Target, a DUF1573 domain-containing protein from Bacteroides: MQNTKTSDICFTDTLHNFGTIPLSQPIDSFDFKFTNCGQKKLVILGVEVSCRCTKVYYSHAPIEPDKESFIRVIYDARGHQPEYFNKSIKVISNAKKDIVTLKISGNLQ

Starting binder, a nanobody (VHH): DVQLQASGGGSVQAGGSLRLSCVASQNVTTGFSLGWYRQVPGSQRERVALIVGTNIRYAGSVEGRFTISRDNAKNSIYLQMNNLKPEDSAVYYCRASDGTEYWGQGTQVTVSS

The site spans target strands carrying Asp8, Cys10, Phe11, Lys33, Thr35, Asn36, Asp66 and Glu68 to Phe70, and loops carrying Thr12, Cys37, Gly38 and Pro65. The binder's CDR2 covers the two cysteines, its framework meets Asp66, and CDR1 and CDR3 approach Glu68. Numbering runs sequentially along each chain, without an antibody scheme.

All structures and effects on binding here are computed, not measured. Each mutant is built on and compared with the reference, the best design so far.

## Mutant 1: G31A

Problem: If we introduce G31A, should we expect the binder to improve?

Solution: Yes, improvement is expected. In CDR1, Gly31 only grazes target Thr12, while alanine grazes both Thr12 and Lys33. These contacts explain little, though the methyl group may steady the loop. G31A enters the reference.

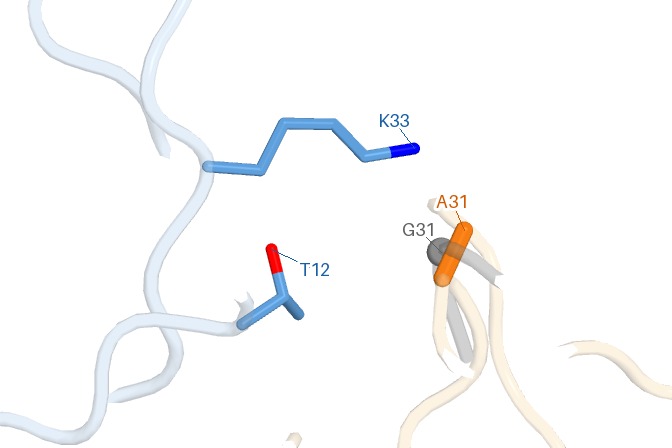
G31A beside target Thr12 and Lys33, with the old side chain gray, the new one orange and target residues blue. Throughout, dashed lines are the polar contacts of just the one model drawn; the description keeps to bonds found in a majority of the models.

## Mutant 2: N55Y

Problem: Is the N55Y version a better binder than the reference?

Solution: No, it is predicted to be far poorer. Asn55 in CDR2 rests against target Cys10 and hydrogen-bonds to the backbone of Phe11. With tyrosine, no reliable pose emerges. A bulky ring probably cannot reproduce the small amide's bond.

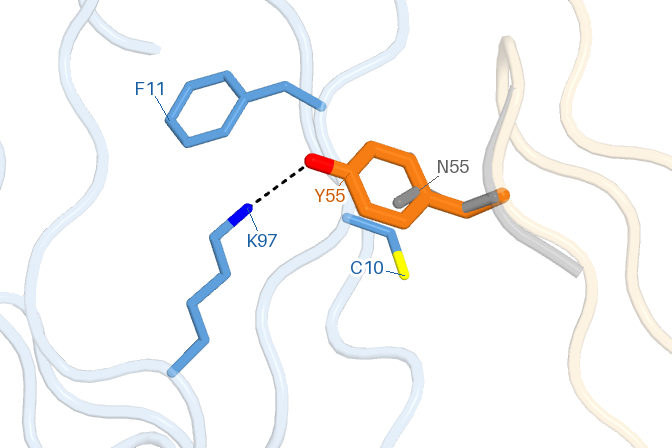
N55Y with target Cys10, Phe11 and Lys97.

## Mutant 3: L50G

Problem: Does L50G undermine what the reference already does well?

Solution: Yes, severely, in the prediction. Leu50 in CDR2 lies against target Cys37, and the glycine mutant finds no convincing placement. Removing the side chain presumably takes away a hydrophobic cover for that cysteine.

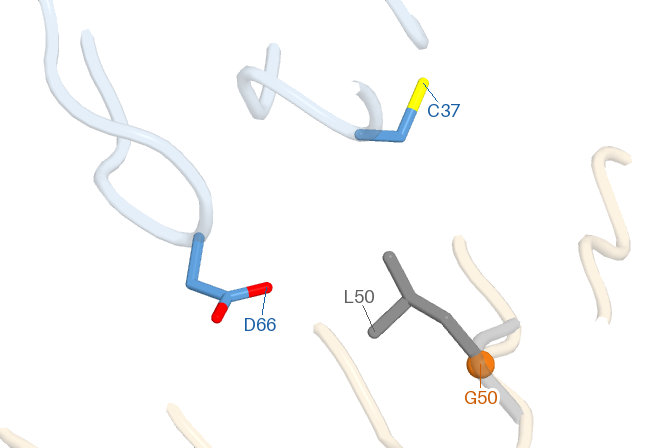
L50G overlaid on the reference pose, with target Cys37 and Asp66.

## Mutant 4: E101D

Problem: How would you characterise the effect of E101D on binding?

Solution: It is unfavourable: computed binding suffers. Glu101 in CDR3 forms a salt bridge with target Lys67, and aspartate keeps it. The contacts therefore do not explain the decline, though the shorter chain may fit less comfortably.

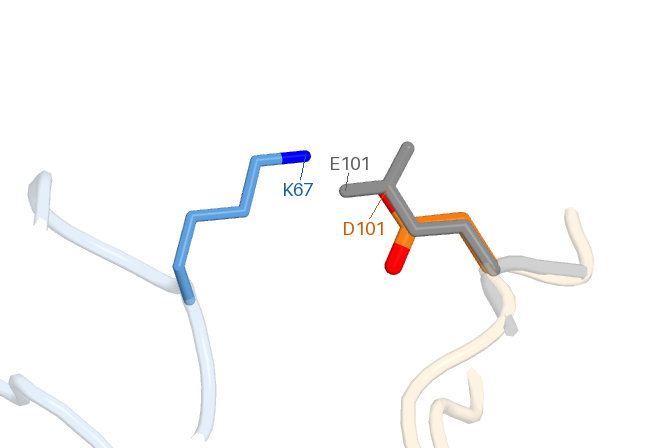
E101D with target Lys67.

## Mutant 5: V52L

Problem: How does V52L change binding?

Solution: It sharply erodes predicted binding. Val52 in CDR2 nestles against target Cys10 and Thr35, whereas the leucine mutant cannot be placed with confidence. Both residues are hydrophobic, so the trouble is probably leucine's extra length and different branching.

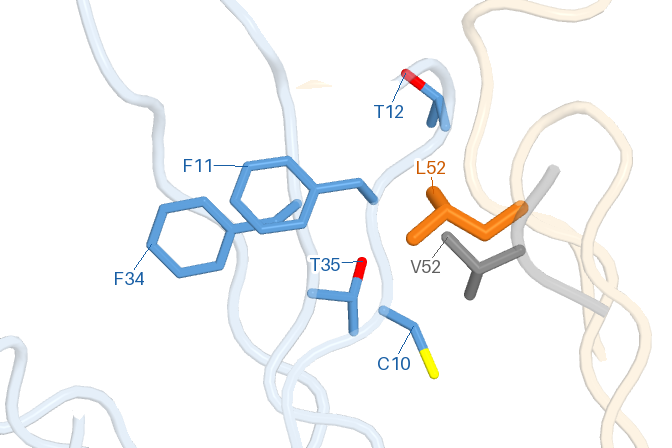
V52L with target Cys10, Phe11, Thr12, Phe34 and Thr35.

## Mutant 6: G53L

Problem: Should we expect an improvement from G53L?

Solution: No, expect a steep decline. Gly53 in CDR2 just brushes target Thr12, and leucine leaves the pose uncertain. A light contact need not mean spare room: leucine may crowd the target, or the loop may need glycine's backbone freedom.

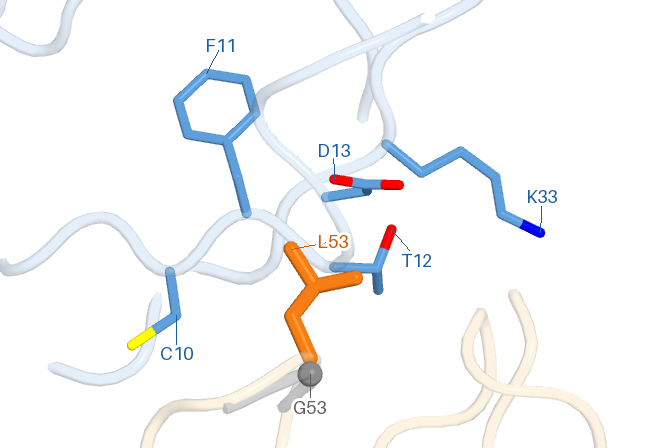
G53L overlaid on the reference pose, with target Cys10 to Asp13 and Lys33.

## Mutant 7: E101K

Problem: Does E101K make a better binder than the reference?

Solution: No, a poorer one is predicted. The salt bridge from Glu101 to target Lys67 gives way to glancing contact with Asp66 and Lys67, and binder Arg95 loses its hydrogen bond to the Asp66 backbone. Charge reversal plausibly contributes, but aspartate also fell short, so charge cannot be the whole story.

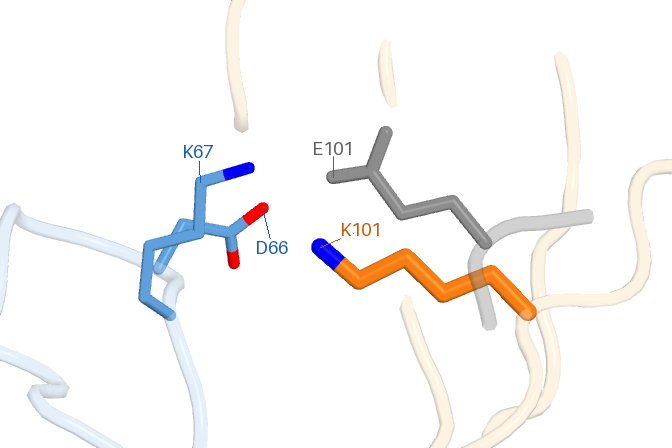
E101K with target Asp66 and Lys67.

## Mutant 8: S97D

Problem: Does S97D undercut the reference's hold on the target?

Solution: Yes, the modelled hold is much weaker. Ser97 in CDR3 hydrogen-bonds to target Glu68, and aspartate yields no dependable pose. It replaces a small donor with a larger group that cannot normally donate and probably repels the glutamate.

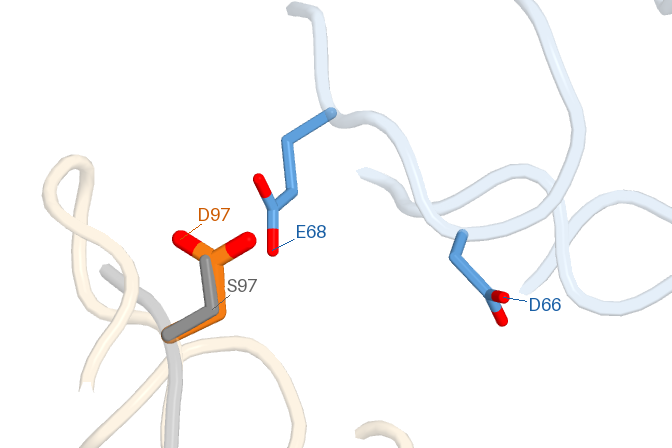
S97D overlaid on the reference pose, with target Asp66 and Glu68.

## Mutant 9: G99N

Problem: What is the effect of G99N on binding?

Solution: It is favourable: predicted binding improves. Gly99 in CDR3 hardly meets target Glu68, but Asn99 hydrogen-bonds to it through its own backbone. Binder Ala31 gains a backbone hydrogen bond to target Lys33, and binder Asp98 forms a salt bridge with that lysine, although it also nears the like-charged Glu68. The loop seems to settle into a more useful position. G99N joins G31A in the reference.

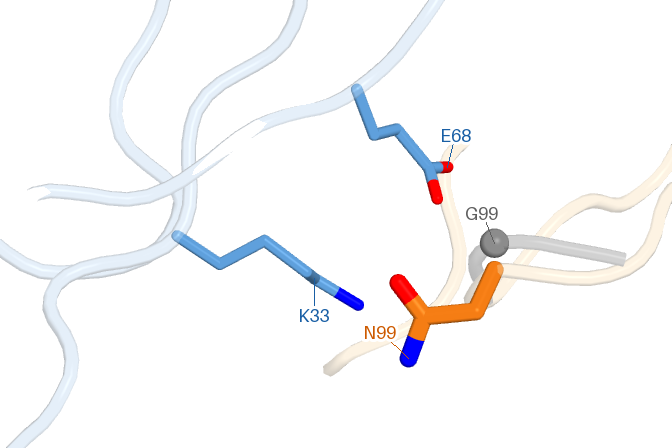
G99N with target Lys33 and Glu68.

## Mutant 10: D98W

Problem: Briefly, what does D98W do to binding?

Solution: It greatly erodes computed binding. Asp98's awkward approach to target Glu68 disappears, but so does its salt bridge with Lys33, and tryptophan makes no lasting contact. Binder Ala31, Arg47 and Arg95 lose hydrogen bonds to target Lys33, Asn36 and Asp66, respectively. New contacts from binder Phe32 and Asn99 to Lys33, and Arg47 to Asp66, apparently cannot compensate.

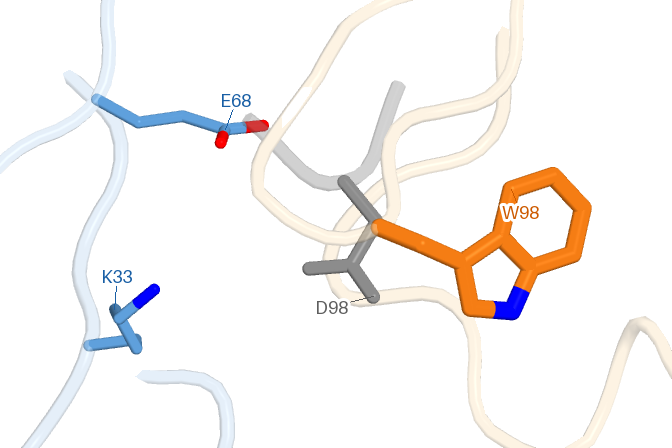
D98W with target Lys33 and Glu68.

## Mutant 11: S97Q

Problem: If we introduce S97Q, should the binder improve?

Solution: No, a large decline is expected. Serine's hydrogen bond to target Glu68 gives way to an unresolved pose. Glutamine is neutral and can donate hydrogen bonds, yet fares badly like aspartate, suggesting that small size matters here.

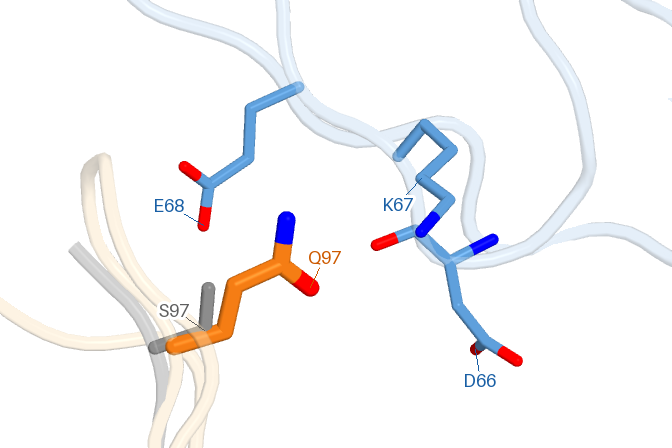
S97Q overlaid on the reference pose, with target Asp66, Lys67 and Glu68.

## Mutant 12: N99Y

Problem: Is the N99Y version a better binder than the reference?

Solution: Yes, it is predicted to be better. In place of Asn99's backbone hydrogen bond to target Glu68, tyrosine packs against Lys33, Glu68 and Phe70. Its ring plausibly suits the phenylalanine and the hydrocarbon stems of the charged residues. Binder Asp98 also no longer sits close to Glu68. The reference now carries G31A+G99Y relative to the start.

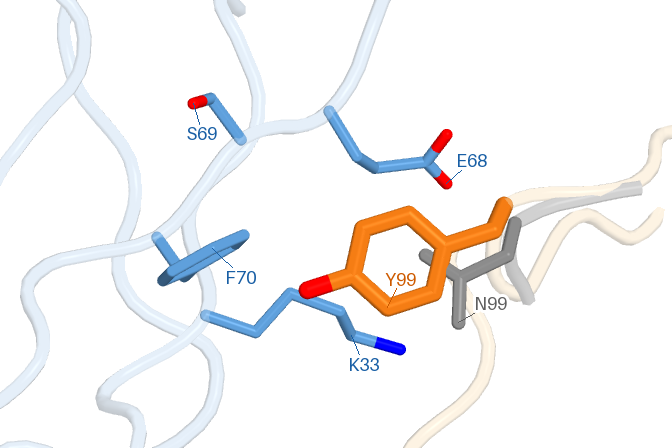
N99Y with target Lys33, Glu68, Ser69 and Phe70.

## Mutant 13: D98W

Problem: With Tyr99 next door, does D98W undermine the reference?

Solution: Yes, heavily, according to the prediction. Tryptophan again gives up the salt bridge to target Lys33 and finds no stable partner. Binder Phe32 moves against Lys33 and Glu68, but Ala31 loses its bond to Lys33 and Tyr99 its packing on Glu68. The aspartate appears to help organise its neighbours.

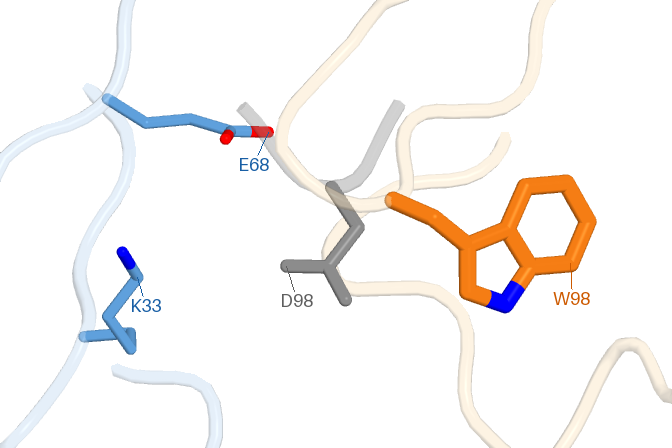
D98W in the Tyr99 background, with target Lys33 and Glu68.

## Mutant 14: R95K

Problem: How would you characterise the effect of R95K?

Solution: It is very unfavourable for predicted binding. Arg95 in CDR3 hydrogen-bonds to the backbone of target Asp66, which lysine only skims. Binder Arg47 loses its bond to the target Asn36 backbone, though it gains packing on Asp66, and binder Glu101 regains its salt bridge with target Lys67. Since the charge is preserved, arginine's reach and guanidinium group probably matter.

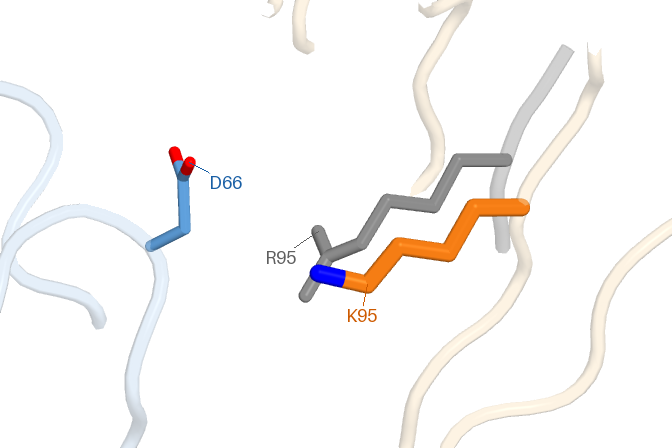
R95K with target Asp66.

## Mutant 15: D98Y

Problem: In short, how does D98Y change binding?

Solution: It strongly erodes modelled binding, and no trustworthy pose remains. Like tryptophan, tyrosine lacks the charge that pairs Asp98 with target Lys33. A ring that suits position 99 need not suit its neighbour.

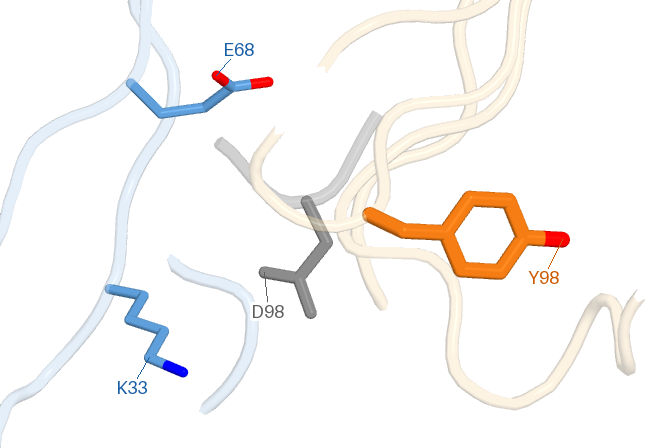
D98Y with target Lys33 and Glu68.

## Mutant 16: S33E

Problem: Should we expect S33E to improve the binder?

Solution: No, expect a marked decline. Ser33 in CDR1, initially hydrogen-bonded to target Glu68, by now only brushes it and Thr35. Glutamate packs against target Lys90 and forms a salt bridge with it, but in a different pose. A longer, acidic side chain near Glu68 may disfavour the original arrangement.

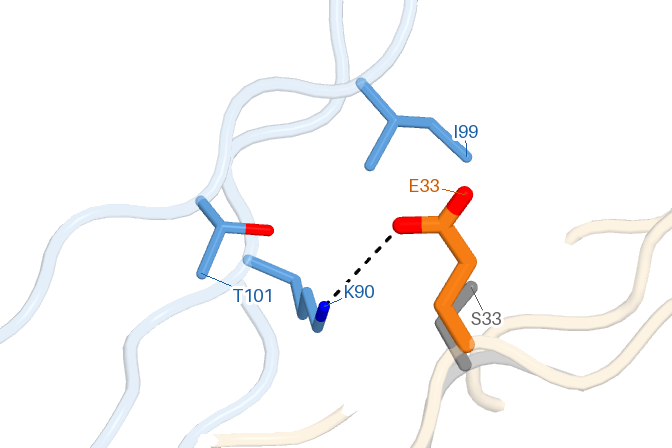
S33E with the reference binder overlaid on the mutant's pose, showing target Lys90, Ile99 and Thr101.

## Mutant 17: N55L

Problem: Does the N55L version bind better than the reference?

Solution: No, it is computed to bind far worse. Leucine keeps Asn55's packing on target Cys10 but cannot hydrogen-bond to the Phe11 backbone, and binder Arg47 loses its bond to target Asn36. Together with tyrosine, this suggests that the position needs a compact polar group.

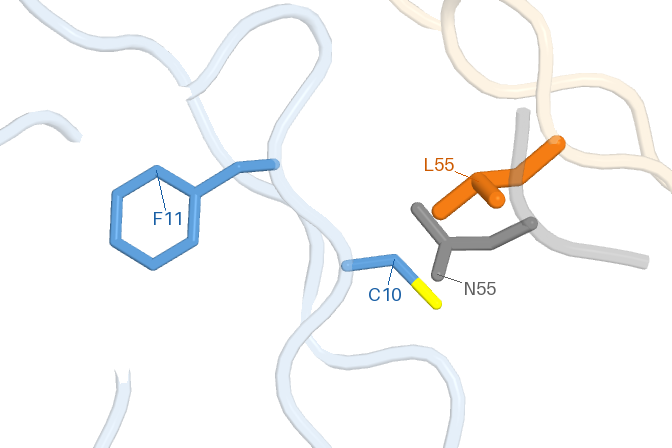
N55L with target Cys10 and Phe11.

## Mutant 18: R95S

Problem: Does R95S undermine what the reference does well?

Solution: Yes, the predicted damage is large, and the complex has no well-defined pose. Serine is presumably too short to replace arginine's bond to the target Asp66 backbone, which even lysine does not maintain.

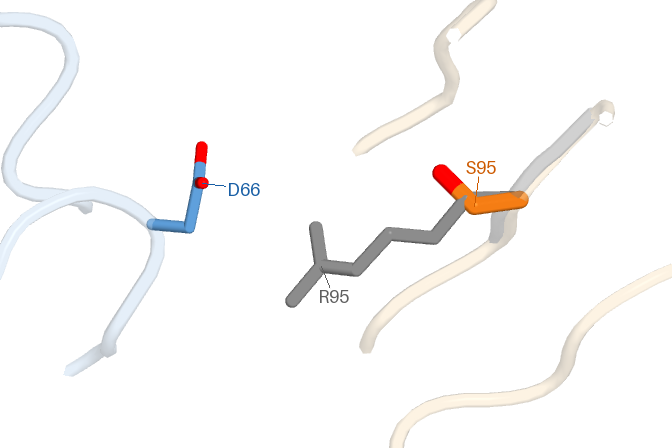
R95S overlaid on the reference pose, with target Asp66.

## Mutant 19: D98G

Problem: What effect does D98G have on binding?

Solution: It is highly unfavourable in the prediction, with no credible pose. Glycine removes the group that pairs with target Lys33 and may loosen CDR3. Since it adds no bulk, the missing carboxylate is the simplest explanation shared with tryptophan and tyrosine.

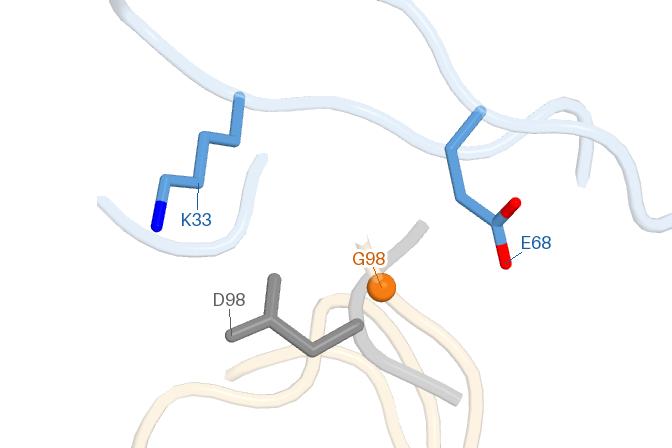
D98G with target Lys33 and Glu68.

## What this target wants

The best design is G31A+G99Y, reached by way of Asn99. It has a confidently modelled interface and is predicted to bind far better than the start.

Final sequence: DVQLQASGGGSVQAGGSLRLSCVASQNVTTAFSLGWYRQVPGSQRERVALIVGTNIRYAGSVEGRFTISRDNAKNSIYLQMNNLKPEDSAVYYCRASDYTEYWGQGTQVTVSS

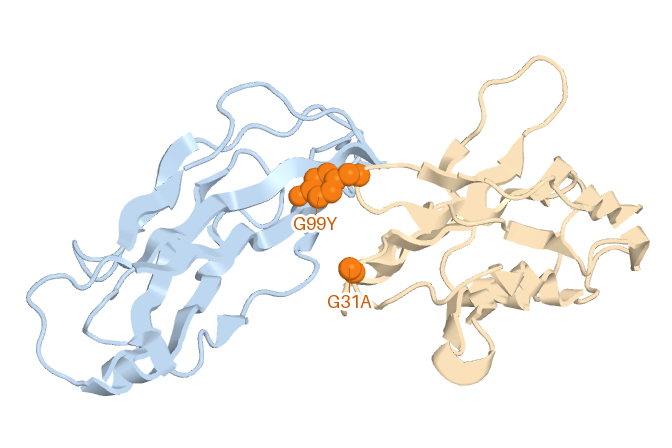
The final complex, with the target pale blue, the binder pale orange and the side chains that differ from the start as orange spheres.

Around target Cys10 and Cys37, the predictions favour a close fit from CDR2: hydrophobic Leu50, compact Val52, glycine at 53, and Asn55 bonding to the target Phe11 backbone. Binder Arg57 pairs with target Asp8, while framework Tyr37 and Arg47 hold target Asp66, with Arg47 also bonding to the backbone from Asn36 to Gly38. These three binder residues are never varied, so their importance is inferred from contacts alone.

In CDR3, the predictions favour arginine at 95 for the target Asp66 backbone, a small donor at 97 for Glu68, aspartate at 98 for Lys33, and tyrosine at 99 across Lys33, Glu68 and Phe70. They also prefer alanine at 31 and glutamate at 101, although the latter's salt bridge is absent from the final model.

They disfavour added bulk at binder positions 52, 53, 55 and 97, acids at 33 and 97, stripping Leu50, and giving up the charge at 98. Even conservative changes such as V52L, R95K and E101D lower predicted binding, so similar chemistry is no guarantee of a similar fit.